# Designing a nanobody against a HicB-family protein

The target was a predicted nuclease of the RNase H fold, HicB family, from Bacillales.

Target sequence: MSTLEKKQLKEYLERPYNIILKAIHDEAGQYYAARVLEFDGCIATGETKEEAYAAVSEVLEGFIEDMLEDGDPIPEPIGDDQFSGNLRIRMPKSLHRNLSQAAKLEGVSLNQYLIHKLSK

Starting nanobody (VHH), numbered sequentially along the chain: QVQLVESGGGLVQPGGSLRLSCAASGFNVSRKALIWVRQAPGKGPEWIAYILKTVIQFRDDSTKGRFTISRDNAKNTLYLQMTSLKPEDTALYYCARFKFSKGSLDYRGPGTQVTVSS

A model of the two together, with the target as the first chain:
């Protein structure tokens, strides 16, 4: 790996990727599975949480090394900054009318009414 | 040029042992994901185990207790030590280089036959 690629690898490994850890109880007994949410197939297991985490961290390093060598795009960590909060919905015209009328009767915008209904 | 060449297969009785070797050239085995795959007659390929850096993973427990994957970085060679062999282990065994980011094998060897029978 080139010096530039080694530097890029270090920077990517410091990013806040999401690691999901789950205890598994099956025919093999009790063990742990860890996966990195942003990288499809980046999964490892271990007998302890610590072993599963260490194993998946090495697999993640391998994913990123392969992607850097091949020039493939590397996923960004999933976080709130990837969501604008803006959403466009299509619905039946009659539902749109009913929601608009309900919002008007309560004295709020359609957007405010929808947020209230979805937040429950 | 990337090349993988397996050896060490053969005919063995049930309960026996074999060590398969996979000599690699054109890349360093220490820096890539390497995987053992087997294919029995009339069946699809079945991955067994892979090694990446210090991480070793097996597909299931049926082989985990009987097979050991390792590598020798100085010899650029991958190994599969098999013990307590059973007739259902009869297959063509090959090593391959795996790309986790693409979910596929980019290079494989021709394989070495393992036959377990009395």
């Amino acid at each position: 790996m080139s010096t530039l690629e080694k530097k890029q690898l270090k920077e990517y490994l410091e990013r806040p990727y999401n690691i999901i850890l789950k205890a598994i109880h099956d025919e093999a007994g009790q063990y742990y599975a860890a996966r990195v949410l942003e990288f499809d197939g980046c999964i490892a297991t271990g007998e302890t949480k610590e072993e599963a985490y260490a194993a998946v961290s090495e697999v993640l390093e391998g994913f990123i090394e392969d992607m850097l060598e091949d020039g493939d795009p590397i996923p960004e960590p999933i976080g709130d900054d990837q969501f604008s909060g803006n959403l466009r919905i299509r619905m039946p015209k009659s539902l749109h009318r009913n929601l608009s009328q309900a919002a008007k009767l309560e004295g709020v915008s359609l957007n405010q009414y929808l947020i209230h209904k979805l937040s429950k | 040029q990337v090349q993988l060449v397996e050896s060490g297969g053969g005919l063995v009785q049930p309960g026996g042992s074999l060590r398969l070797s996979c000599a690699a050239s054109g890349f360093n085995v220490s820096r890539k994901a390497l995987i053992w795959v087997r294919q029995a007659p009339g069946k699809g390929p079945e991955w067994i185990a892979y090694i990446l850096k210090t991480v070793i993973q097996f597909r299931d427990d049926s082989t985990k207790g009987r097979f050991t994957i390792s590598r020798d970085n100085a010899k650029n060679t991958l190994y599969l030590q098999m013990t307590s062999l059973k007739p259902e282990d009869t297959a063509l065994y090959y090593c391959a280089r795996f790309k986790f980011s693409k979910g596929s094998l980019d290079y494989r060897g021709p394989g070495t036959q393992v036959t377990v029978s009395s």

All structures and effects on binding described here were predicted by a model, and none was measured in the laboratory.

## 1. L52F

The CDR2 mutation L52F made the nanobody more likely to bind, by the model. Leucine had only grazed the target's E58, V59 and G62, whereas phenylalanine packed against E58 and G62. Glycine leaves an open patch on a helix surface, and the broad ring probably covered it better.

Elsewhere, the binder's T54 and F100 gained packing against target E58 and G62, respectively. Binder K53 lost its salt bridge to target E65, and binder Q57 lost its contacts with target A44 and the T45 backbone. The mutant became the parent, the design in which further mutations were made.

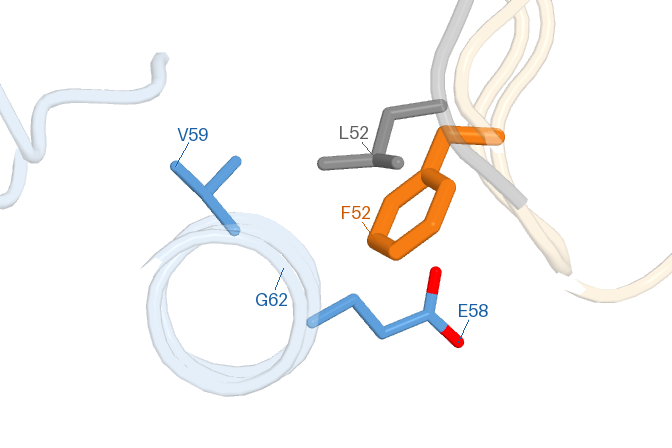
L52F beside target E58, V59 and G62, with the old side chain in gray, the new one in orange and target residues in blue. In every panel, a dashed line is a polar contact in that particular model; the text follows the consensus of the predictions, so the two can differ.

## 2. F100K

With F100K in CDR3, the model judged binding far less likely. The parent's phenylalanine lay against V59, G62 and F63 of the target helix, and its backbone hydrogen-bonded to target D66. The mutant could not be placed on the target with confidence. A flexible, charged lysine was presumably a poor substitute on this nonpolar patch, and the parent was kept.

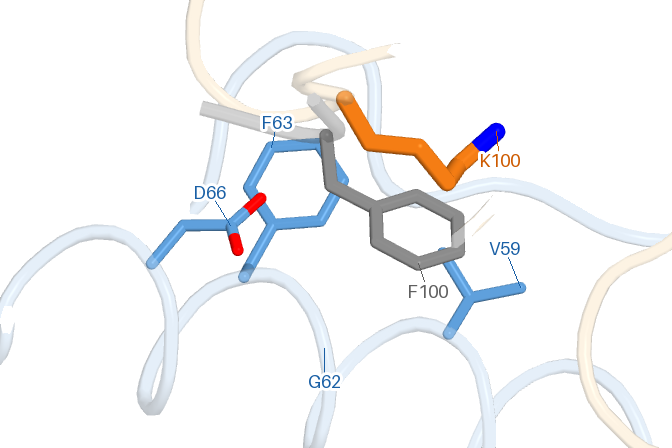
F100K with target V59, G62, F63 and D66.

## 3. R31F/K99E

The double mutant R31F/K99E was far less likely to bind, by the model. In the parent, R31 in CDR1 formed a salt bridge with target E65, while K99 in CDR3 rested against target D66 and D70 and paired with the charge of D70. No reliable complex emerged for the mutant. Glutamate may have been repelled by the aspartates, but the arginine's salt bridge was also removed, so this comparison could not apportion the loss. Neither mutation was retained.

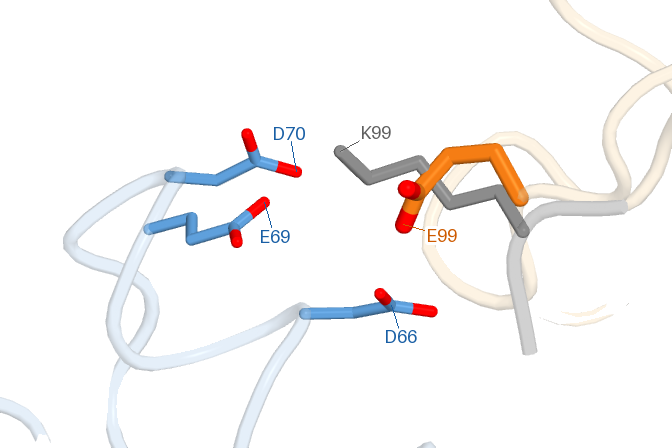
K99E overlaid on the parent's pose, with target D66, E69 and D70.

## 4. K102R

K102R left the nanobody about as likely to bind, according to the model. This CDR3 lysine formed a salt bridge with D72 in a target loop, and arginine reached both D72 and D70. Either positive side chain seemed to serve, since the added pairing brought no clear benefit. The parent kept K102.

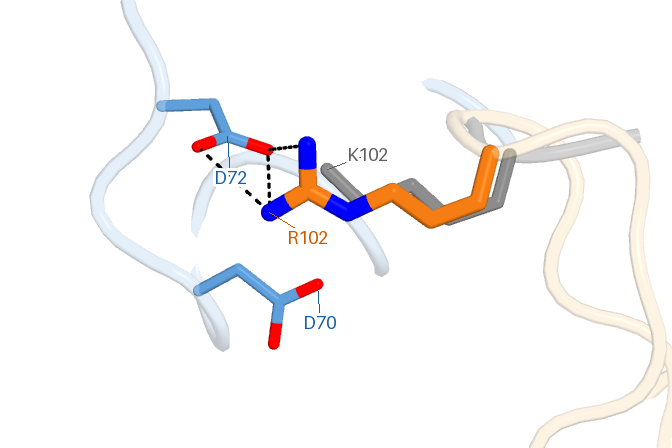
K102R with target D70 and D72.

## 5. L105V

The model rated the L105V mutant more likely to bind. Neither leucine nor valine at this CDR3 position made a lasting contact with the target. However, binder K53 recovered its salt bridge to target E65, and binder Q57 again packed against target A44 and hydrogen-bonded to the T45 backbone. The smaller side chain may have acted indirectly, by altering how the binding loops sat. L52F/L105V became the parent.

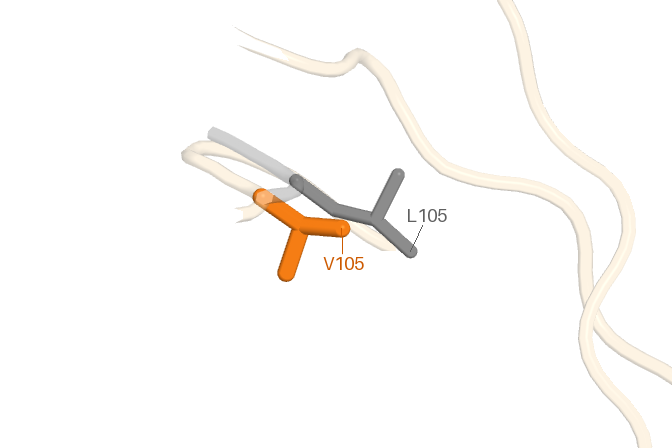
L105V, with no target residue near enough to be drawn.

## 6. T54S

After T54S in CDR2, the modelled likelihood of binding was essentially unchanged. Threonine hydrogen-bonded to target E58 through both backbone and side chain, and also packed against it. Serine, which lacks the methyl group, kept the hydrogen bonds and lost the packing, suggesting that the packing mattered little. T54 stayed.

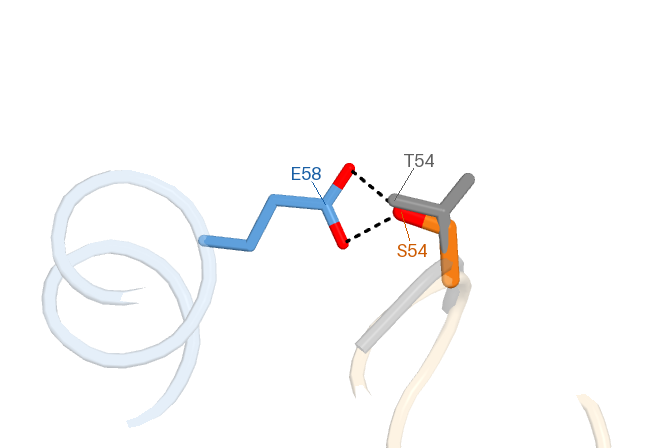
T54S with target E58.

## 7. Q57V

Q57V made binding far less likely in the model. This CDR2 glutamine reached a target strand, where it lay against A44 and hydrogen-bonded to the backbone and side chain of T45. Valine made no persistent contact, and the binder's framework residue D61 also lost touch with target A28. A short, nonpolar side chain apparently could replace neither the reach nor the amide of glutamine. The mutation was discarded.

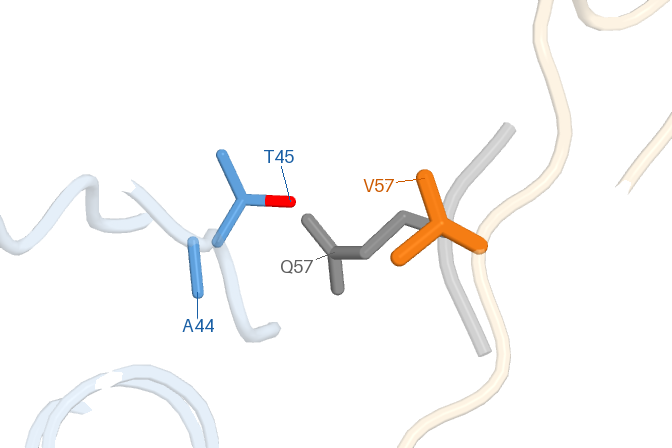
Q57V with target A44 and T45.

## 8. F52E

By the model, the F52E mutant was far less likely to bind. The parent's ring had covered target E58 and G62, and with glutamate there was no dependable docking arrangement. The mutation removed a flat packing surface and put a negative charge next to an acidic helix, both plausible causes. F52 was kept.

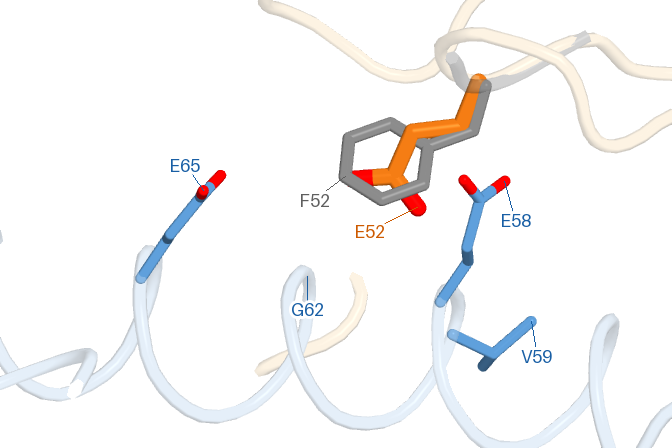
F52E overlaid on the parent's pose, with target E58, V59, G62 and E65.

## 9. F52R

F52R gave a nanobody far less likely to bind, by the model. Arginine packed against target E58 and E61 and formed salt bridges with E58, E61 and E65, while binder Y50 gained a hydrogen bond to target E58. Yet the ring's contact with target G62 was gone, and binder T54 lost its hydrogen bonds and packing with target E58. Complementary charge apparently could not compensate for disturbing this close fit. The parent stood.

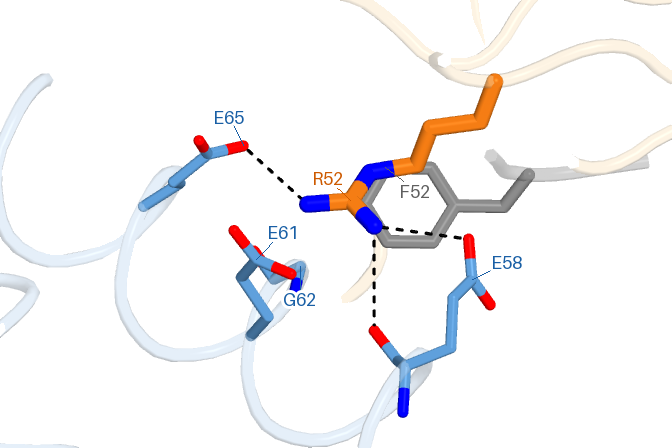
F52R with target E58, E61, G62 and E65.

## 10. F52H/S101G

Together, F52H/S101G made predicted binding far less likely. In the parent, F52 covered target E58 and G62, while S101 in CDR3 touched target M67 and made a backbone hydrogen bond to target D66. The model found no convincing placement for the mutant. Histidine is smaller and more polar than phenylalanine, and glycine removes a side chain and loosens a loop, so either or both could have been responsible. Both were dropped.

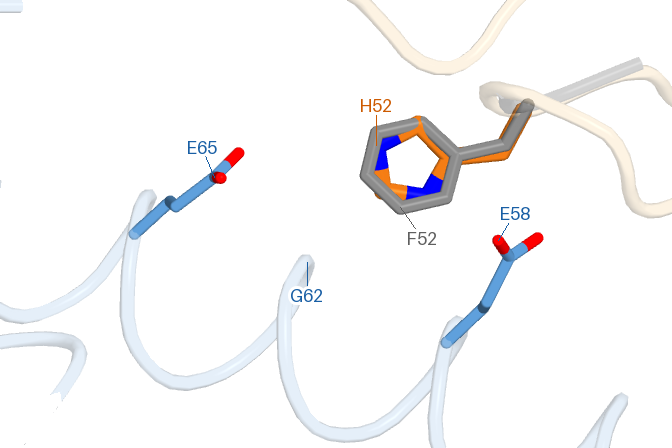
F52H overlaid on the parent's pose, with target E58, G62 and E65.

## 11. K99D

The K99D mutant was far less likely to bind, according to the model. Lysine had lain against target D66 and formed a salt bridge with D70, whereas aspartate yielded no trustworthy complex. Charge reversal at this position alone was therefore enough for a large loss, probably by turning attraction into repulsion. That supported the same reading of K99E, although the effect of R31F remained unknown. K99 was retained.

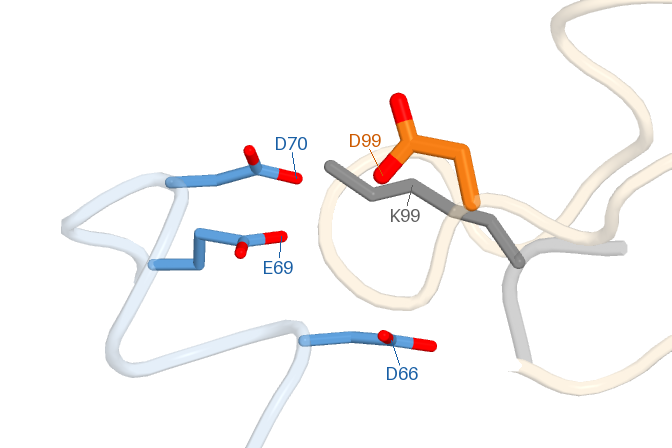
K99D overlaid on the parent's pose, with target D66, E69 and D70.

## 12. R31D/K32H

The CDR1 pair R31D/K32H made the nanobody more likely to bind, by the model. In the current parent, R31 sat near the like charge of target K6, and binder K32 formed a salt bridge with target E69. Neither new residue contacted the target consistently. Relief of the repulsion may have outweighed the lost salt bridge, but the mutations were not tested separately and neither could be credited alone. Both joined L52F/L105V in the new parent.

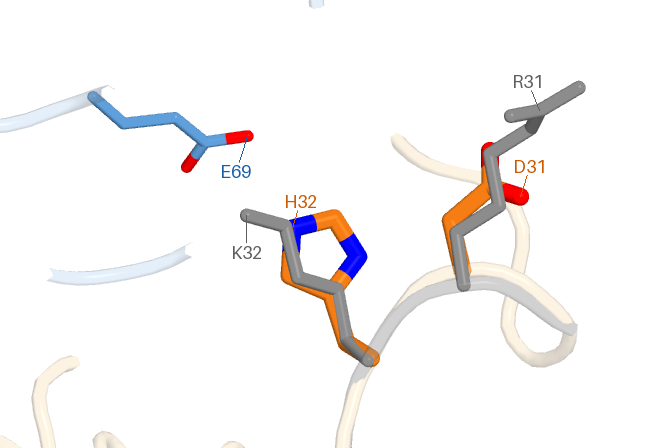
R31D/K32H with target E69.

## 13. L34M

L34M made no appreciable difference to the modelled likelihood of binding. Neither side chain at this CDR1 position held a contact with the target, so exchanging one nonpolar residue for another of similar size presumably disturbed little. The parent kept L34.

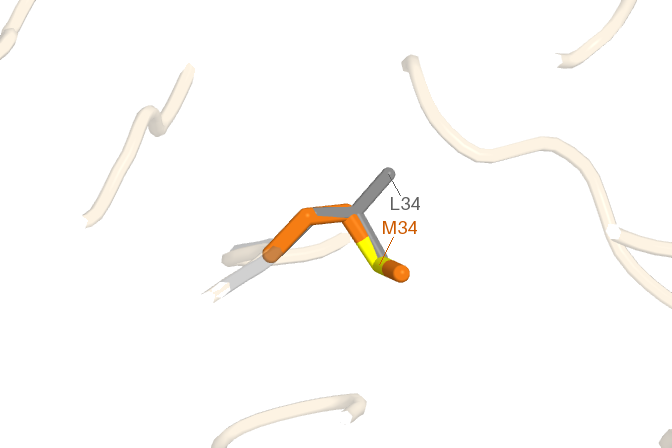
L34M, with no target residue close enough to be shown.

## 14. F100I

With F100I, the nanobody was far less likely to bind, by the model. Like phenylalanine, isoleucine packed against target V59, G62 and F63 and kept the backbone hydrogen bond to D66. Binder S101 shifted its packing from target M67 to F63, while binder K53 and V55 gained contacts with target E58 and V59, respectively.

These contacts did not explain so large a loss. Taken with F100K, the result suggested that the size or flat shape of the ring mattered, beyond its being nonpolar. F100 stayed.

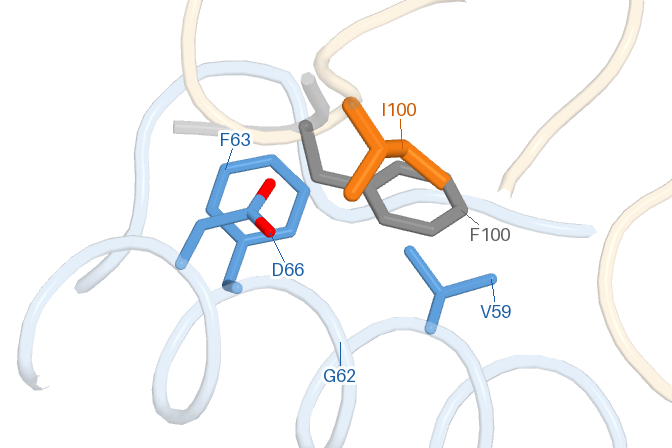
F100I with target V59, G62, F63 and D66.

## 15. V55M

The model found the CDR2 mutant V55M less likely to bind. Valine sat against target A55 and E58. Methionine kept those contacts, reached target V59 and added a backbone hydrogen bond to E58, while binder T54 lost its packing on that glutamate. Because T54S had lost the same packing without penalty, the contacts offered no clear explanation. The longer, more flexible side chain may have been costlier to hold in place. V55 was kept.

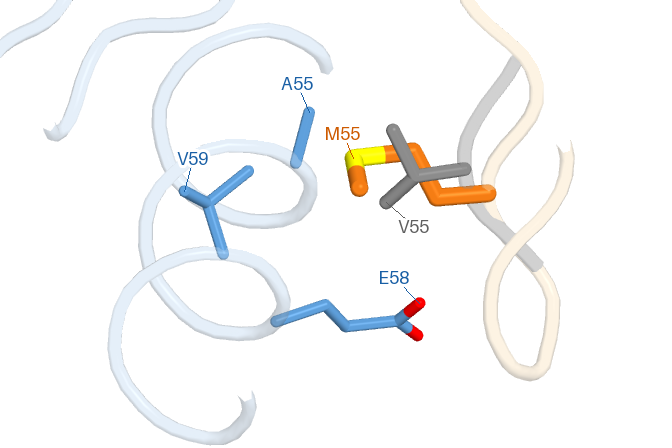
V55M with target A55, E58 and V59.

## 16. T54N

The T54N mutant was about as likely to bind as its parent, by the model. Asparagine reproduced threonine's backbone and side-chain hydrogen bonds to target E58, along with the packing. As with serine, a small polar residue that preserved the hydrogen bonds seemed sufficient. The mutation was not carried forward.

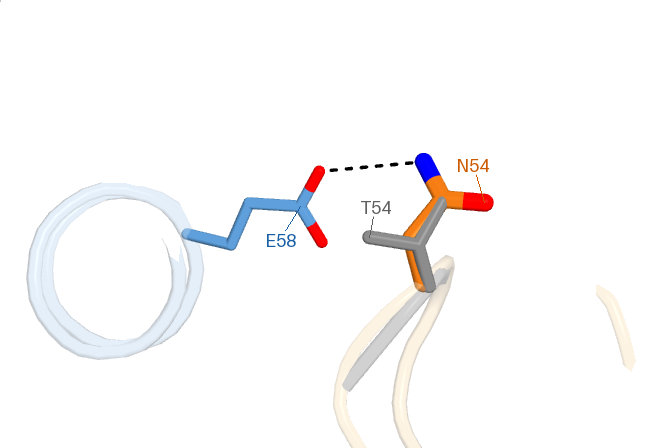
T54N with target E58.

## The final design

The best design in the series carried R31D/K32H/L52F/L105V. By the model it was far more likely to bind than the starting nanobody, and its interface was predicted with confidence.

Final sequence: QVQLVESGGGLVQPGGSLRLSCAASGFNVSDHALIWVRQAPGKGPEWIAYIFKTVIQFRDDSTKGRFTISRDNAKNTLYLQMTSLKPEDTALYYCARFKFSKGSVDYRGPGTQVTVSS

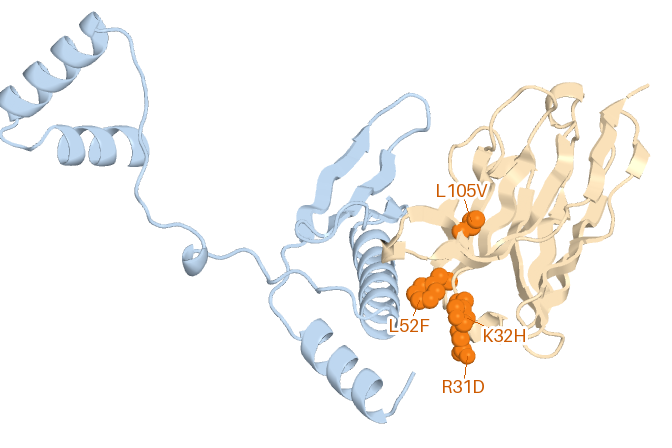
The final complex, with the target in pale blue, the binder in pale orange and side chains that differ from the start as orange spheres.

## What this target wants from a binder

The predictions favored a binder that gripped the target's acidic helix with CDR2 and CDR3. Phenylalanine was preferred at binder positions 52 and 100, with both rings packed around target G62. Nearby, the compact valine did better than methionine at binder position 55, and position 54 accepted threonine, serine or asparagine as a hydrogen-bonding partner for target E58. Binder Q57 supplied a long polar side chain that reached the target strand at A44 and T45.

Positive charge was favored at binder position 99, facing target D66 and D70, and either lysine or arginine suited position 102, facing target D72. In the final complex, binder K53 paired with target E61 and E65, and binder S101 contacted target D66 and M67, though neither was mutated alone. The model also preferred valine at binder position 105 and the D31/H32 pair in CDR1, all without stable target contacts.

The predictions argued against acidic residues at binder positions 52 and 99, arginine at 52, lysine or isoleucine at 100, and valine at 57. Added salt bridges did not by themselves make predicted binding more likely, even on this acidic surface. The favored designs kept the aromatic packing and the hydrogen bonds around it.